# Editing an antibody against the MASP-2 Sushi domain

The starting design is an antibody Fv that rests its heavy-chain and light-chain loops against a Sushi domain of rat mannan-binding lectin serine protease 2 (MASP-2).

Target: IDCGPPDDLPNGHVDYITGPEVTTYKAVIQYSCEETFYTMSSNGKYVCEADGFWTSSKGEKSLPVCKP

Starting design: VH: QVQLQQSGPRLVRPSQTLSLTCAISGDSVSSSFIDWSWIRQSPSRGLEWLGRTIWNGQWDNKYAVSVESRITVNPDTSRNQFTLQLNSVTPEDTALYYCARINYESIYETIFDYWGQGTLVTVSS VL: QSALTQPASVSGSPGQSITISCTGTSSEVRNLQSVHWYQQHPDKAPKVLLYEDDERASGVSSRFSGSKSGNTASLTISGLQAEDQADYHCQSYAAGPRWVFGGGTKLTVL

Computed backbone of the complex, before any changes:
Amino acid sequence: IDCGPPDDLPNGHVDYITGPEVTTYKAVIQYSCEETFYTMSSNGKYVCEADGFWTSSKGEKSLPVCKP
Amino acid sequence: QVQLQQSGPRLVRPSQTLSLTCAISGDSVSSSFIDWSWIRQSPSRGLEWLGRTIWNGQWDNKYAVSVESRITVNPDTSRNQFTLQLNSVTPEDTALYYCARINYESIYETIFDYWGQGTLVTVSS
Amino acid sequence: QSALTQPASVSGSPGQSITISCTGTSSEVRNLQSVHWYQQHPDKAPKVLLYEDDERASGVSSRFSGSKSGNTASLTISGLQAEDQADYHCQSYAAGPRWVFGGGTKLTVL
């Protein structure tokens, strides 16, 4: 299983927690907003699950949102 | 059940290299997506993450900015352990050193779930 | 360490509630993300209490609760007991990725 590269986050970026560009089953990524004045809609941690989708701790597959 | 057993010297002289070992039982150092980390604790700085190694199809190392010019964390698959080497130590490196792990296959946790017993290292003449 | 600020100490009497804060304070901590809390008794390694801001680790009493608002996370201990006297540490991450801890809070139960 490989989830492929995660989508870019508008006004943010992604860190590859489990190693650079590692996107296989159980890989972990962390989204962050670019500036401290943004508030992110979720914690931004996503895991590559067996269905081939990046999935948050709450089961969401959609990106978080960086709101000023 | 995972256990982390530390060993290494308790006294190191300034300018020398601090070397510590963390032996693993109940898991393999080469298990995929397990973060094998070193953390130290001192009264002045509290807990301070130093660095990690992780197997993800290759070994990937990350180090804290404060020590990245002096630190190496190495896995040893033949002995099922990992080591800390911290070069050019000063008295500011005096601390209680822990090894600890994160299991990223635990999908809702990025916590240090198992810790070694701690090794108090004093850097002094 | 300076990336997350905790009070150096807090105190309370048995039966009371106390709250320990953890605030992201540097540009290197962009937004305070998932926050984890550890309890550390003297001469022992830290032990996880809460993870992902408010989830209790296995076996942790419901007297421990967590929350996060803006760039500050909070650990609340209700029904304070003598055994709660310990050091408490928050953990999060900084870009890189790198892991960061707060400076720690000594809780005294009077």

Residues are numbered sequentially along each chain. Heavy-chain Phe33 and Tyr104, with light-chain Pro97 and Trp99, cover the patch around target Ile17 and Thr18. Heavy-chain Tyr108 and Thr110 meet target Lys45, which forms a salt bridge with light-chain Glu52.

All structures and binding effects here are computed estimates awaiting experimental confirmation. Each variant is compared with the parent sequence, the best design so far.

## 1. Light-chain 97

How is predicted binding affected by changing light-chain proline 97 to glycine?

Negatively. Proline rests against target Asp15 and Ile17, whereas glycine only grazes Asp15. Removing the side chain probably leaves the hydrophobic Ile17 less well covered.

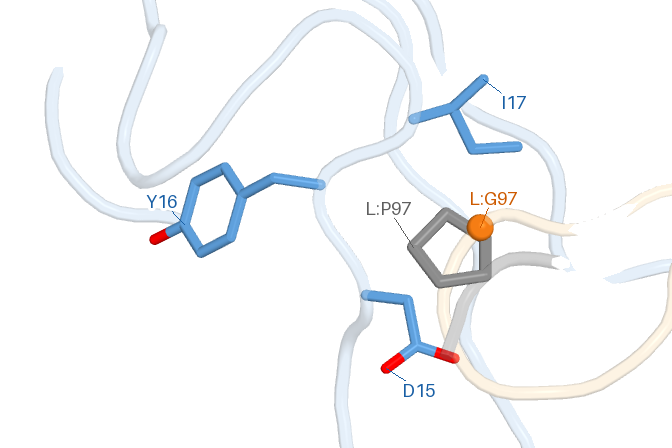
Light-chain proline 97 (gray) to glycine (orange), beside target Asp15, Tyr16 and Ile17 (blue). These views use one predicted model apiece and draw its polar contacts as dashes; the description keeps to bonds found in a majority of the models.

## 2. Heavy-chain 109 and 110

Is heavy-chain glutamate 109 to isoleucine, with threonine 110 to serine, an upgrade over the parent sequence?

No, it is a predicted sideways move. Ile109 leans on target Lys45, which glutamate hardly reaches, while Ser110 gives up threonine's contact with that lysine. The effects may cancel.

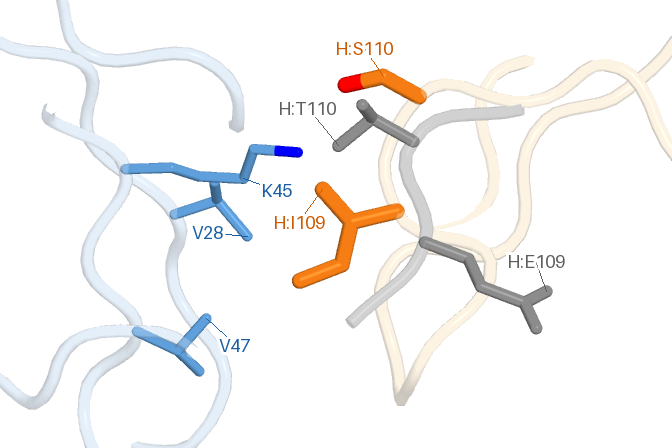
Heavy-chain glutamate 109 to isoleucine and threonine 110 to serine, near target Lys45.

## 3. Heavy-chain 110

If you tried heavy-chain threonine 110 to glutamine, what would you anticipate?

Essentially no change in computed binding. Glutamine keeps the contact with target Lys45 and adds a hydrogen bond, which may be worth little more than the bond to water it replaces.

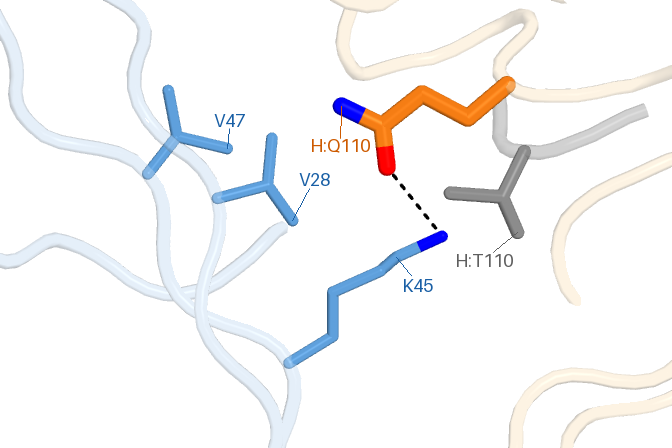
Heavy-chain threonine 110 to glutamine, with target Val28, Lys45 and Val47.

## 4. Light-chain 52

Is light-chain glutamate 52 to tyrosine harmful or helpful?

Harmful, by prediction. The salt bridge to target Lys45 disappears, tyrosine settles against target Asn43, and the binder shifts. A neutral ring apparently cannot replace a charge pair that helps position the antibody.

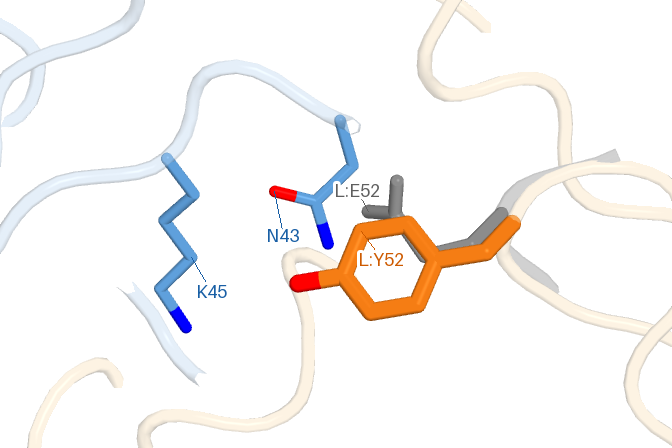
Light-chain glutamate 52 to tyrosine near target Asn43 and Lys45, with the old binder overlaid on the new pose.

## 5. Light-chain 95 and 97

With light-chain alanine 95 to glycine and proline 97 to glycine, should the variant bind less or more avidly?

Probably less avidly, the prediction suggests. Position 95 stays marginal, and Gly97 merely brushes target Asp15 and Ile17. This echoes glycine 97 alone, so Gly95 need not be responsible.

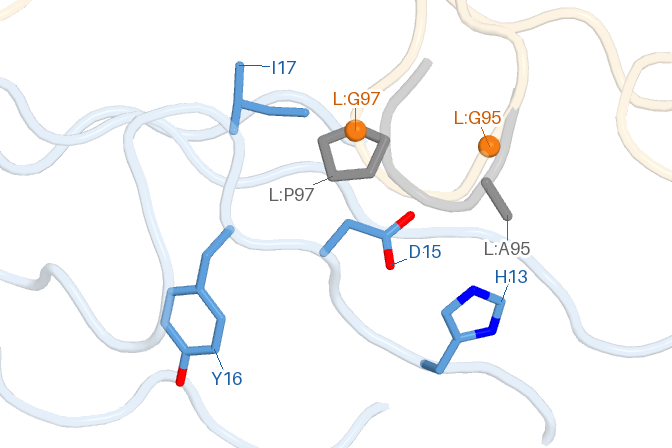
Light-chain alanine 95 and proline 97 to glycine, with target His13, Asp15 and Ile17.

## 6. Light-chain 95 and 97

Is the effect of light-chain alanine 95 to asparagine, plus proline 97 to tyrosine, on predicted affinity positive, negative or null?

Null. Asn95 reaches target His13 and Ser32, while Tyr97 keeps proline's partners and hydrogen-bonds to the target Tyr16 backbone. Hydrogen bonds lost from light-chain Asn31 and Gln33 may offset these gains.

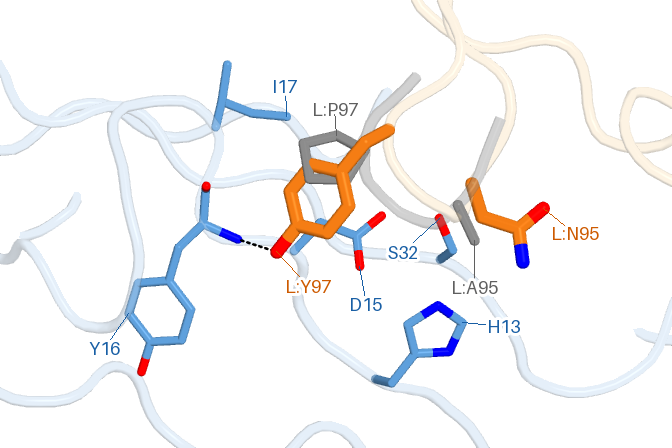
Light-chain alanine 95 to asparagine and proline 97 to tyrosine, with target His13, Tyr16 and Ser32.

## 7. Heavy-chain 54

How is modelled binding affected by heavy-chain isoleucine 54 to leucine?

It isn't, really. Both side chains lie against target Thr18, which seems to accept either shape of hydrocarbon.

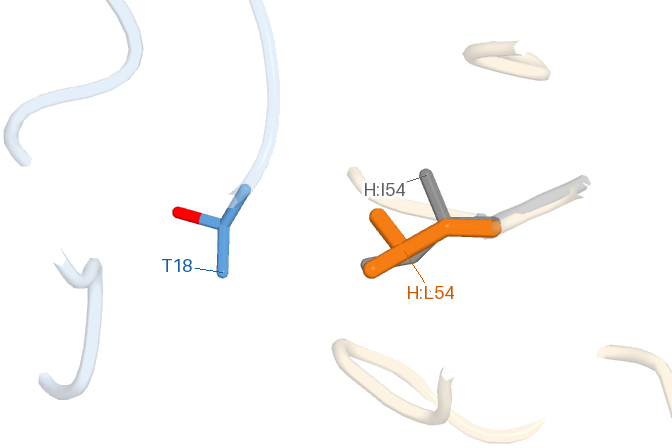
Heavy-chain isoleucine 54 to leucine, beside target Thr18.

## 8. Light-chain 97

Is light-chain proline 97 to valine an upgrade?

Yes, it is a predicted upgrade, and it replaces the starting design as the parent sequence. Valine stays against target Ile17 but relinquishes Asp15, so contacts alone don't explain the gain. Perhaps it relaxes proline's backbone constraint while keeping the hydrophobic cover that glycine lacks.

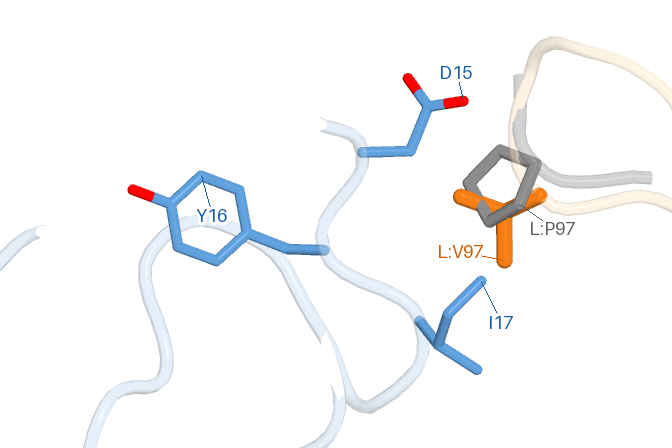
Light-chain proline 97 to valine, with target Asp15, Tyr16 and Ile17.

## 9. Light-chain 34

What would you anticipate from light-chain serine 34 to glutamine?

A slight decline in predicted binding. Glutamine trades serine's hydrogen bond to target Asn43 for one to Gln30, and presses against Asn43 and Lys45. Heavy-chain Tyr108 loses its backbone bond to that lysine, suggesting the longer side chain disturbs its neighbours.

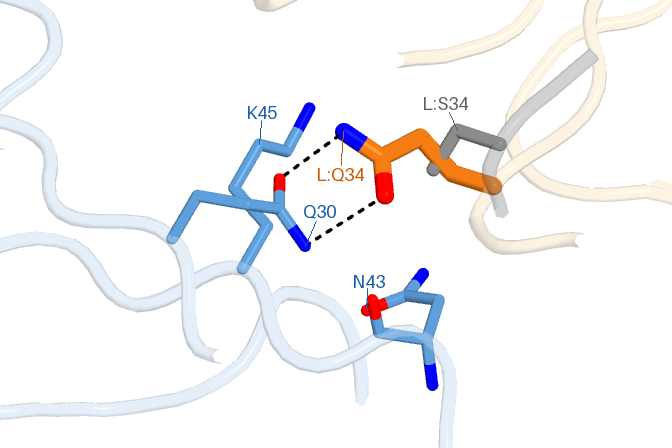
Light-chain serine 34 to glutamine, with target Gln30, Asn43 and Lys45.

## 10. Light-chain 33 and 34

Is light-chain glutamine 33 to tryptophan, with serine 34 to tyrosine, harmful or helpful?

Harmful, as modelled. Trp33 meets target Ser32, Met40 and Asn43 but forfeits hydrogen bonds to Ser32 and the Tyr31 backbone. Tyr34 bonds to target Gln30 instead of Asn43. The rings may crowd this largely polar surface, though neither can be blamed alone.

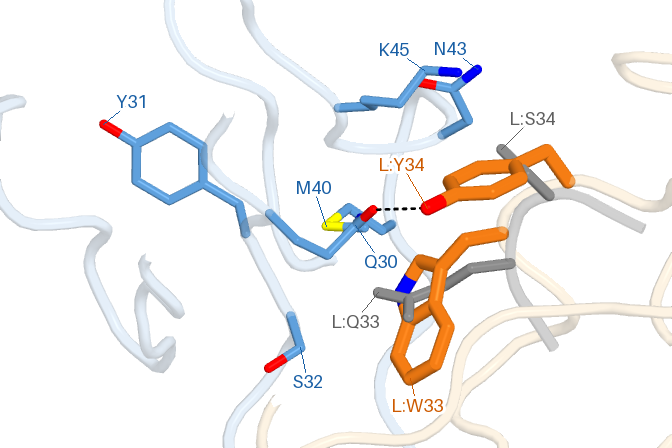
Light-chain glutamine 33 to tryptophan and serine 34 to tyrosine, with target Gln30, Ser32, Met40 and Asn43.

## 11. Heavy-chain 107, light-chain 95

Should heavy-chain isoleucine 107 to tyrosine, with light-chain alanine 95 to tyrosine, make the antibody bind less or more avidly?

More avidly, by prediction, and both edits enter the parent sequence. Tyr95 lies against target His13, beyond alanine's faint contact with Asp15. Tyr107 loses isoleucine's contact with target Val47 and finds no steady partner. The histidine contact is a plausible contributor, but the edits are not separated.

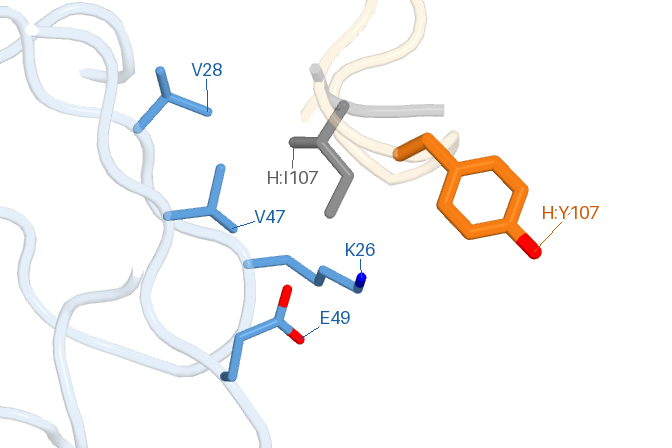
Heavy-chain isoleucine 107 to tyrosine, with target Lys26, Val47 and Glu49.

## 12. Heavy-chain 60 and 108

Is the effect of heavy-chain aspartate 60 to leucine, plus tyrosine 108 to arginine, on computed affinity positive, negative or null?

Negative. Leu60 keeps the contact with target Pro20. Arg108 gains a salt bridge to target Glu49 but abandons Val47 and Thr55, and heavy-chain Asn56 loses its hydrogen bond to the target Thr18 backbone. Either edit could be responsible.

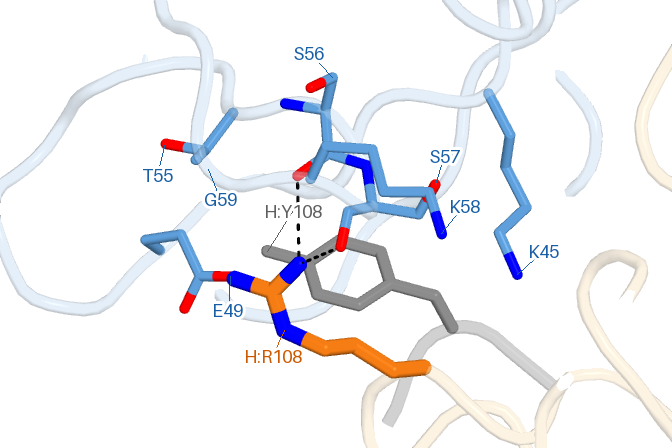
Heavy-chain tyrosine 108 to arginine, with target Glu49, Thr55, Ser56 and Ser57.

## 13. Heavy-chain 106, light-chain 95

How is predicted binding affected by heavy-chain serine 106 to asparagine, with light-chain tyrosine 95 to isoleucine?

Positively, though slightly, and both edits carry forward. Position 106 has no steady contact before or after, and Ile95 only skims target His13, Asp15 and Ser32. The benefit may be indirect, since light-chain Gly96 and Val97 now engage target Asp15.

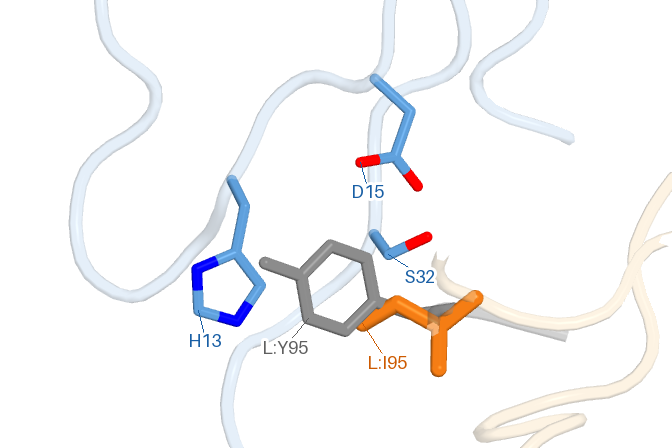
Light-chain tyrosine 95 to isoleucine, with target His13, Asp15 and Ser32.

## 14. Heavy-chain 106, light-chain 95

Is heavy-chain asparagine 106 to glycine, with light-chain isoleucine 95 to tyrosine, an upgrade?

No, the prediction is a sideways move. Tyr95 regains target His13, while Gly106 makes only glancing contacts. Light-chain Glu28 comes close to target Glu35, and their like charges may offset any gain.

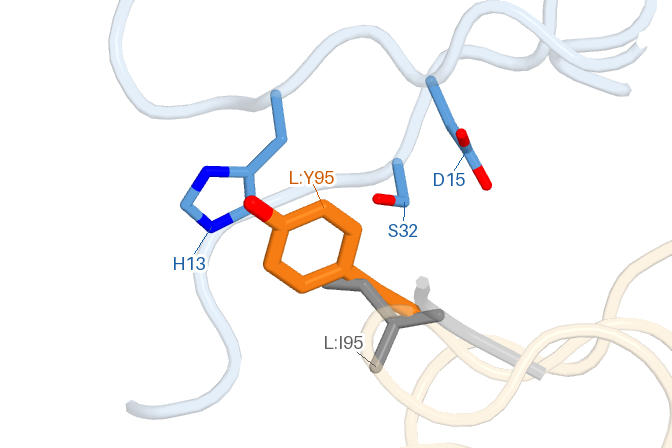
Light-chain isoleucine 95 to tyrosine, with target His13, Asp15 and Ser32.

## 15. Heavy-chain 110, light-chain 95

What would you anticipate from heavy-chain threonine 110 to serine, with light-chain isoleucine 95 to serine?

Essentially no predicted change. Ser110 keeps the hydrogen bond that threonine now makes to target Lys45 but loses its packing, while Ser95 gains a hydrogen bond to target His13. Both positions seem tolerant.

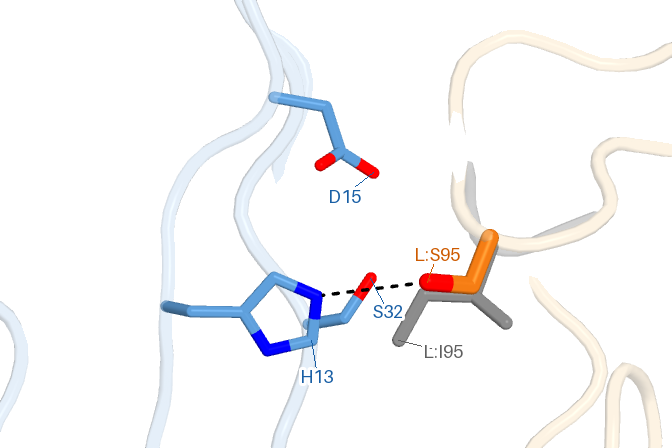
Light-chain isoleucine 95 to serine, with target His13, Asp15 and Ser32.

## 16. Heavy-chain 110

Is heavy-chain threonine 110 to aspartate harmful or helpful?

Neither, as computed. A salt bridge replaces the hydrogen bond to target Lys45. That lysine already pairs with light-chain Glu52, so another acid may add little.

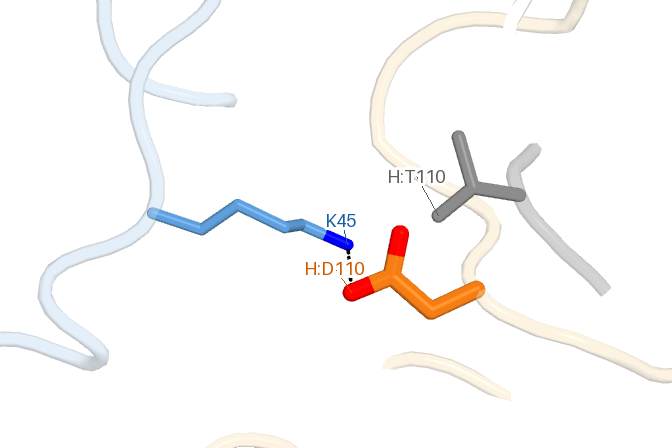
Heavy-chain threonine 110 to aspartate, beside target Lys45.

## 17. Heavy-chain 108, light-chain 33

With heavy-chain tyrosine 108 to serine and light-chain glutamine 33 to asparagine, should the variant bind less or more avidly?

About equally avidly, by prediction. Ser108 surrenders tyrosine's broad contact with target Val47, Glu49 and Thr55 through Ser57, and Asn33 loses the hydrogen bonds to target Tyr31 and Ser32. Heavy-chain Tyr107 and light-chain Arg30 find new contacts, but these don't readily explain why so much is dispensable.

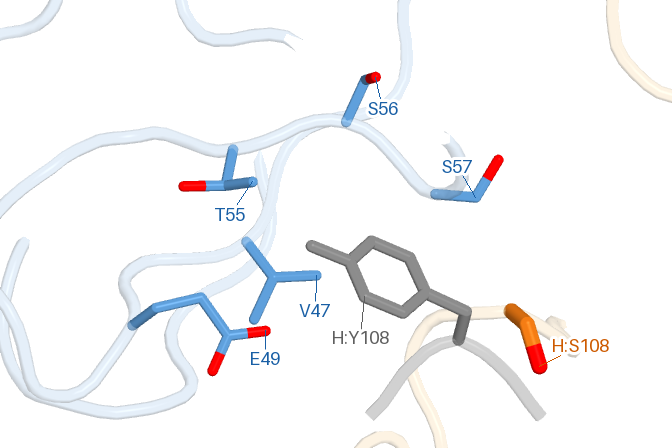
Heavy-chain tyrosine 108 to serine, with target Val47, Glu49 and Thr55 through Ser57.

## 18. Heavy-chain 33, light-chain 52

Is the effect of heavy-chain phenylalanine 33 to aspartate, plus light-chain glutamate 52 to valine, on predicted affinity positive, negative or null?

Strongly negative. Phenylalanine spans target Thr18, Val22, Lys26 and Ala27, whereas aspartate retains only Thr18. Val52 loses both the salt bridge to target Lys45 and the hydrogen bond to Ser57. The variant probably removes a hydrophobic anchor and a charged one together, with their shares unresolved.

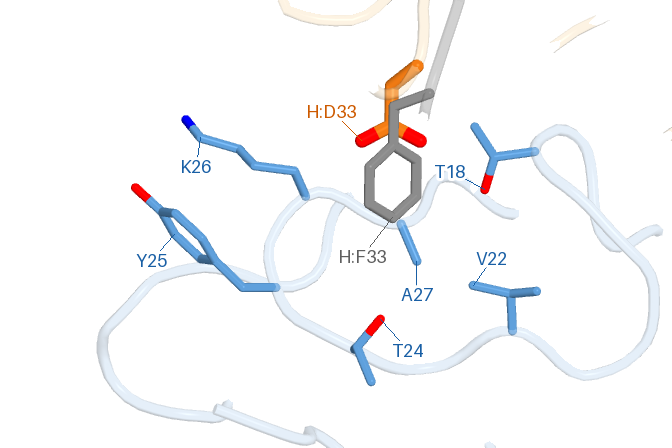
Heavy-chain phenylalanine 33 to aspartate, with target Thr18, Val22, Lys26 and Ala27.

## What this target wants

The best design is variant 13: VH: QVQLQQSGPRLVRPSQTLSLTCAISGDSVSSSFIDWSWIRQSPSRGLEWLGRTIWNGQWDNKYAVSVESRITVNPDTSRNQFTLQLNSVTPEDTALYYCARINYENYYETIFDYWGQGTLVTVSS VL: QSALTQPASVSGSPGQSITISCTGTSSEVRNLQSVHWYQQHPDKAPKVLLYEDDERASGVSSRFSGSKSGNTASLTISGLQAEDQADYHCQSYAIGVRWVFGGGTKLTVL

It carries heavy-chain Asn106 and Tyr107 and light-chain Ile95 and Val97. Its predicted binding is far better than the starting design's, with moderate confidence in the modelled interface.

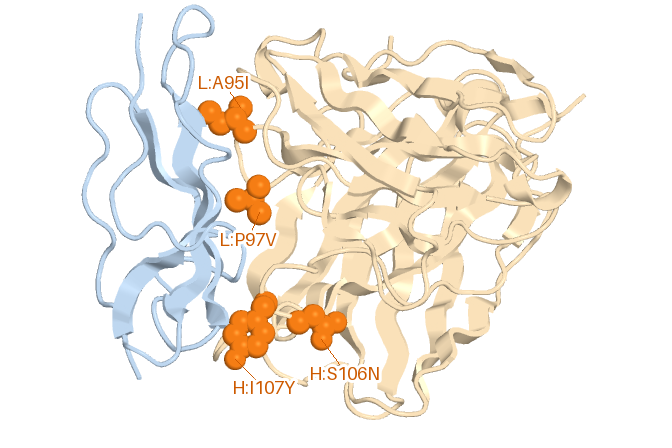
The final complex, with the target pale blue, the binder pale orange and side chains that differ from the start as orange spheres.

The predictions favor hydrophobic cover around target Ile17 and Thr18. Valine at light-chain 97 is the only edit shown to help alone. Light-chain Trp99 and heavy-chain Phe33 and Tyr104 supply aromatic surface here, though none is tested individually, and heavy-chain 54 accepts isoleucine or leucine.

They also favor an acidic side chain at light-chain 52, facing target Lys45, and modest polar side chains at light-chain 33 and 34. Heavy-chain 110 and light-chain 95 accept several chemistries, and extra hydrogen bonds there bring no evident gain. Even the well-connected heavy-chain Tyr108 is replaceable in one pairing.

The edits to avoid, on these predictions, are glycine at light-chain 97, added bulk around light-chain 33 and 34, and loss of the charge at light-chain 52, especially together with loss of the ring at heavy-chain 33.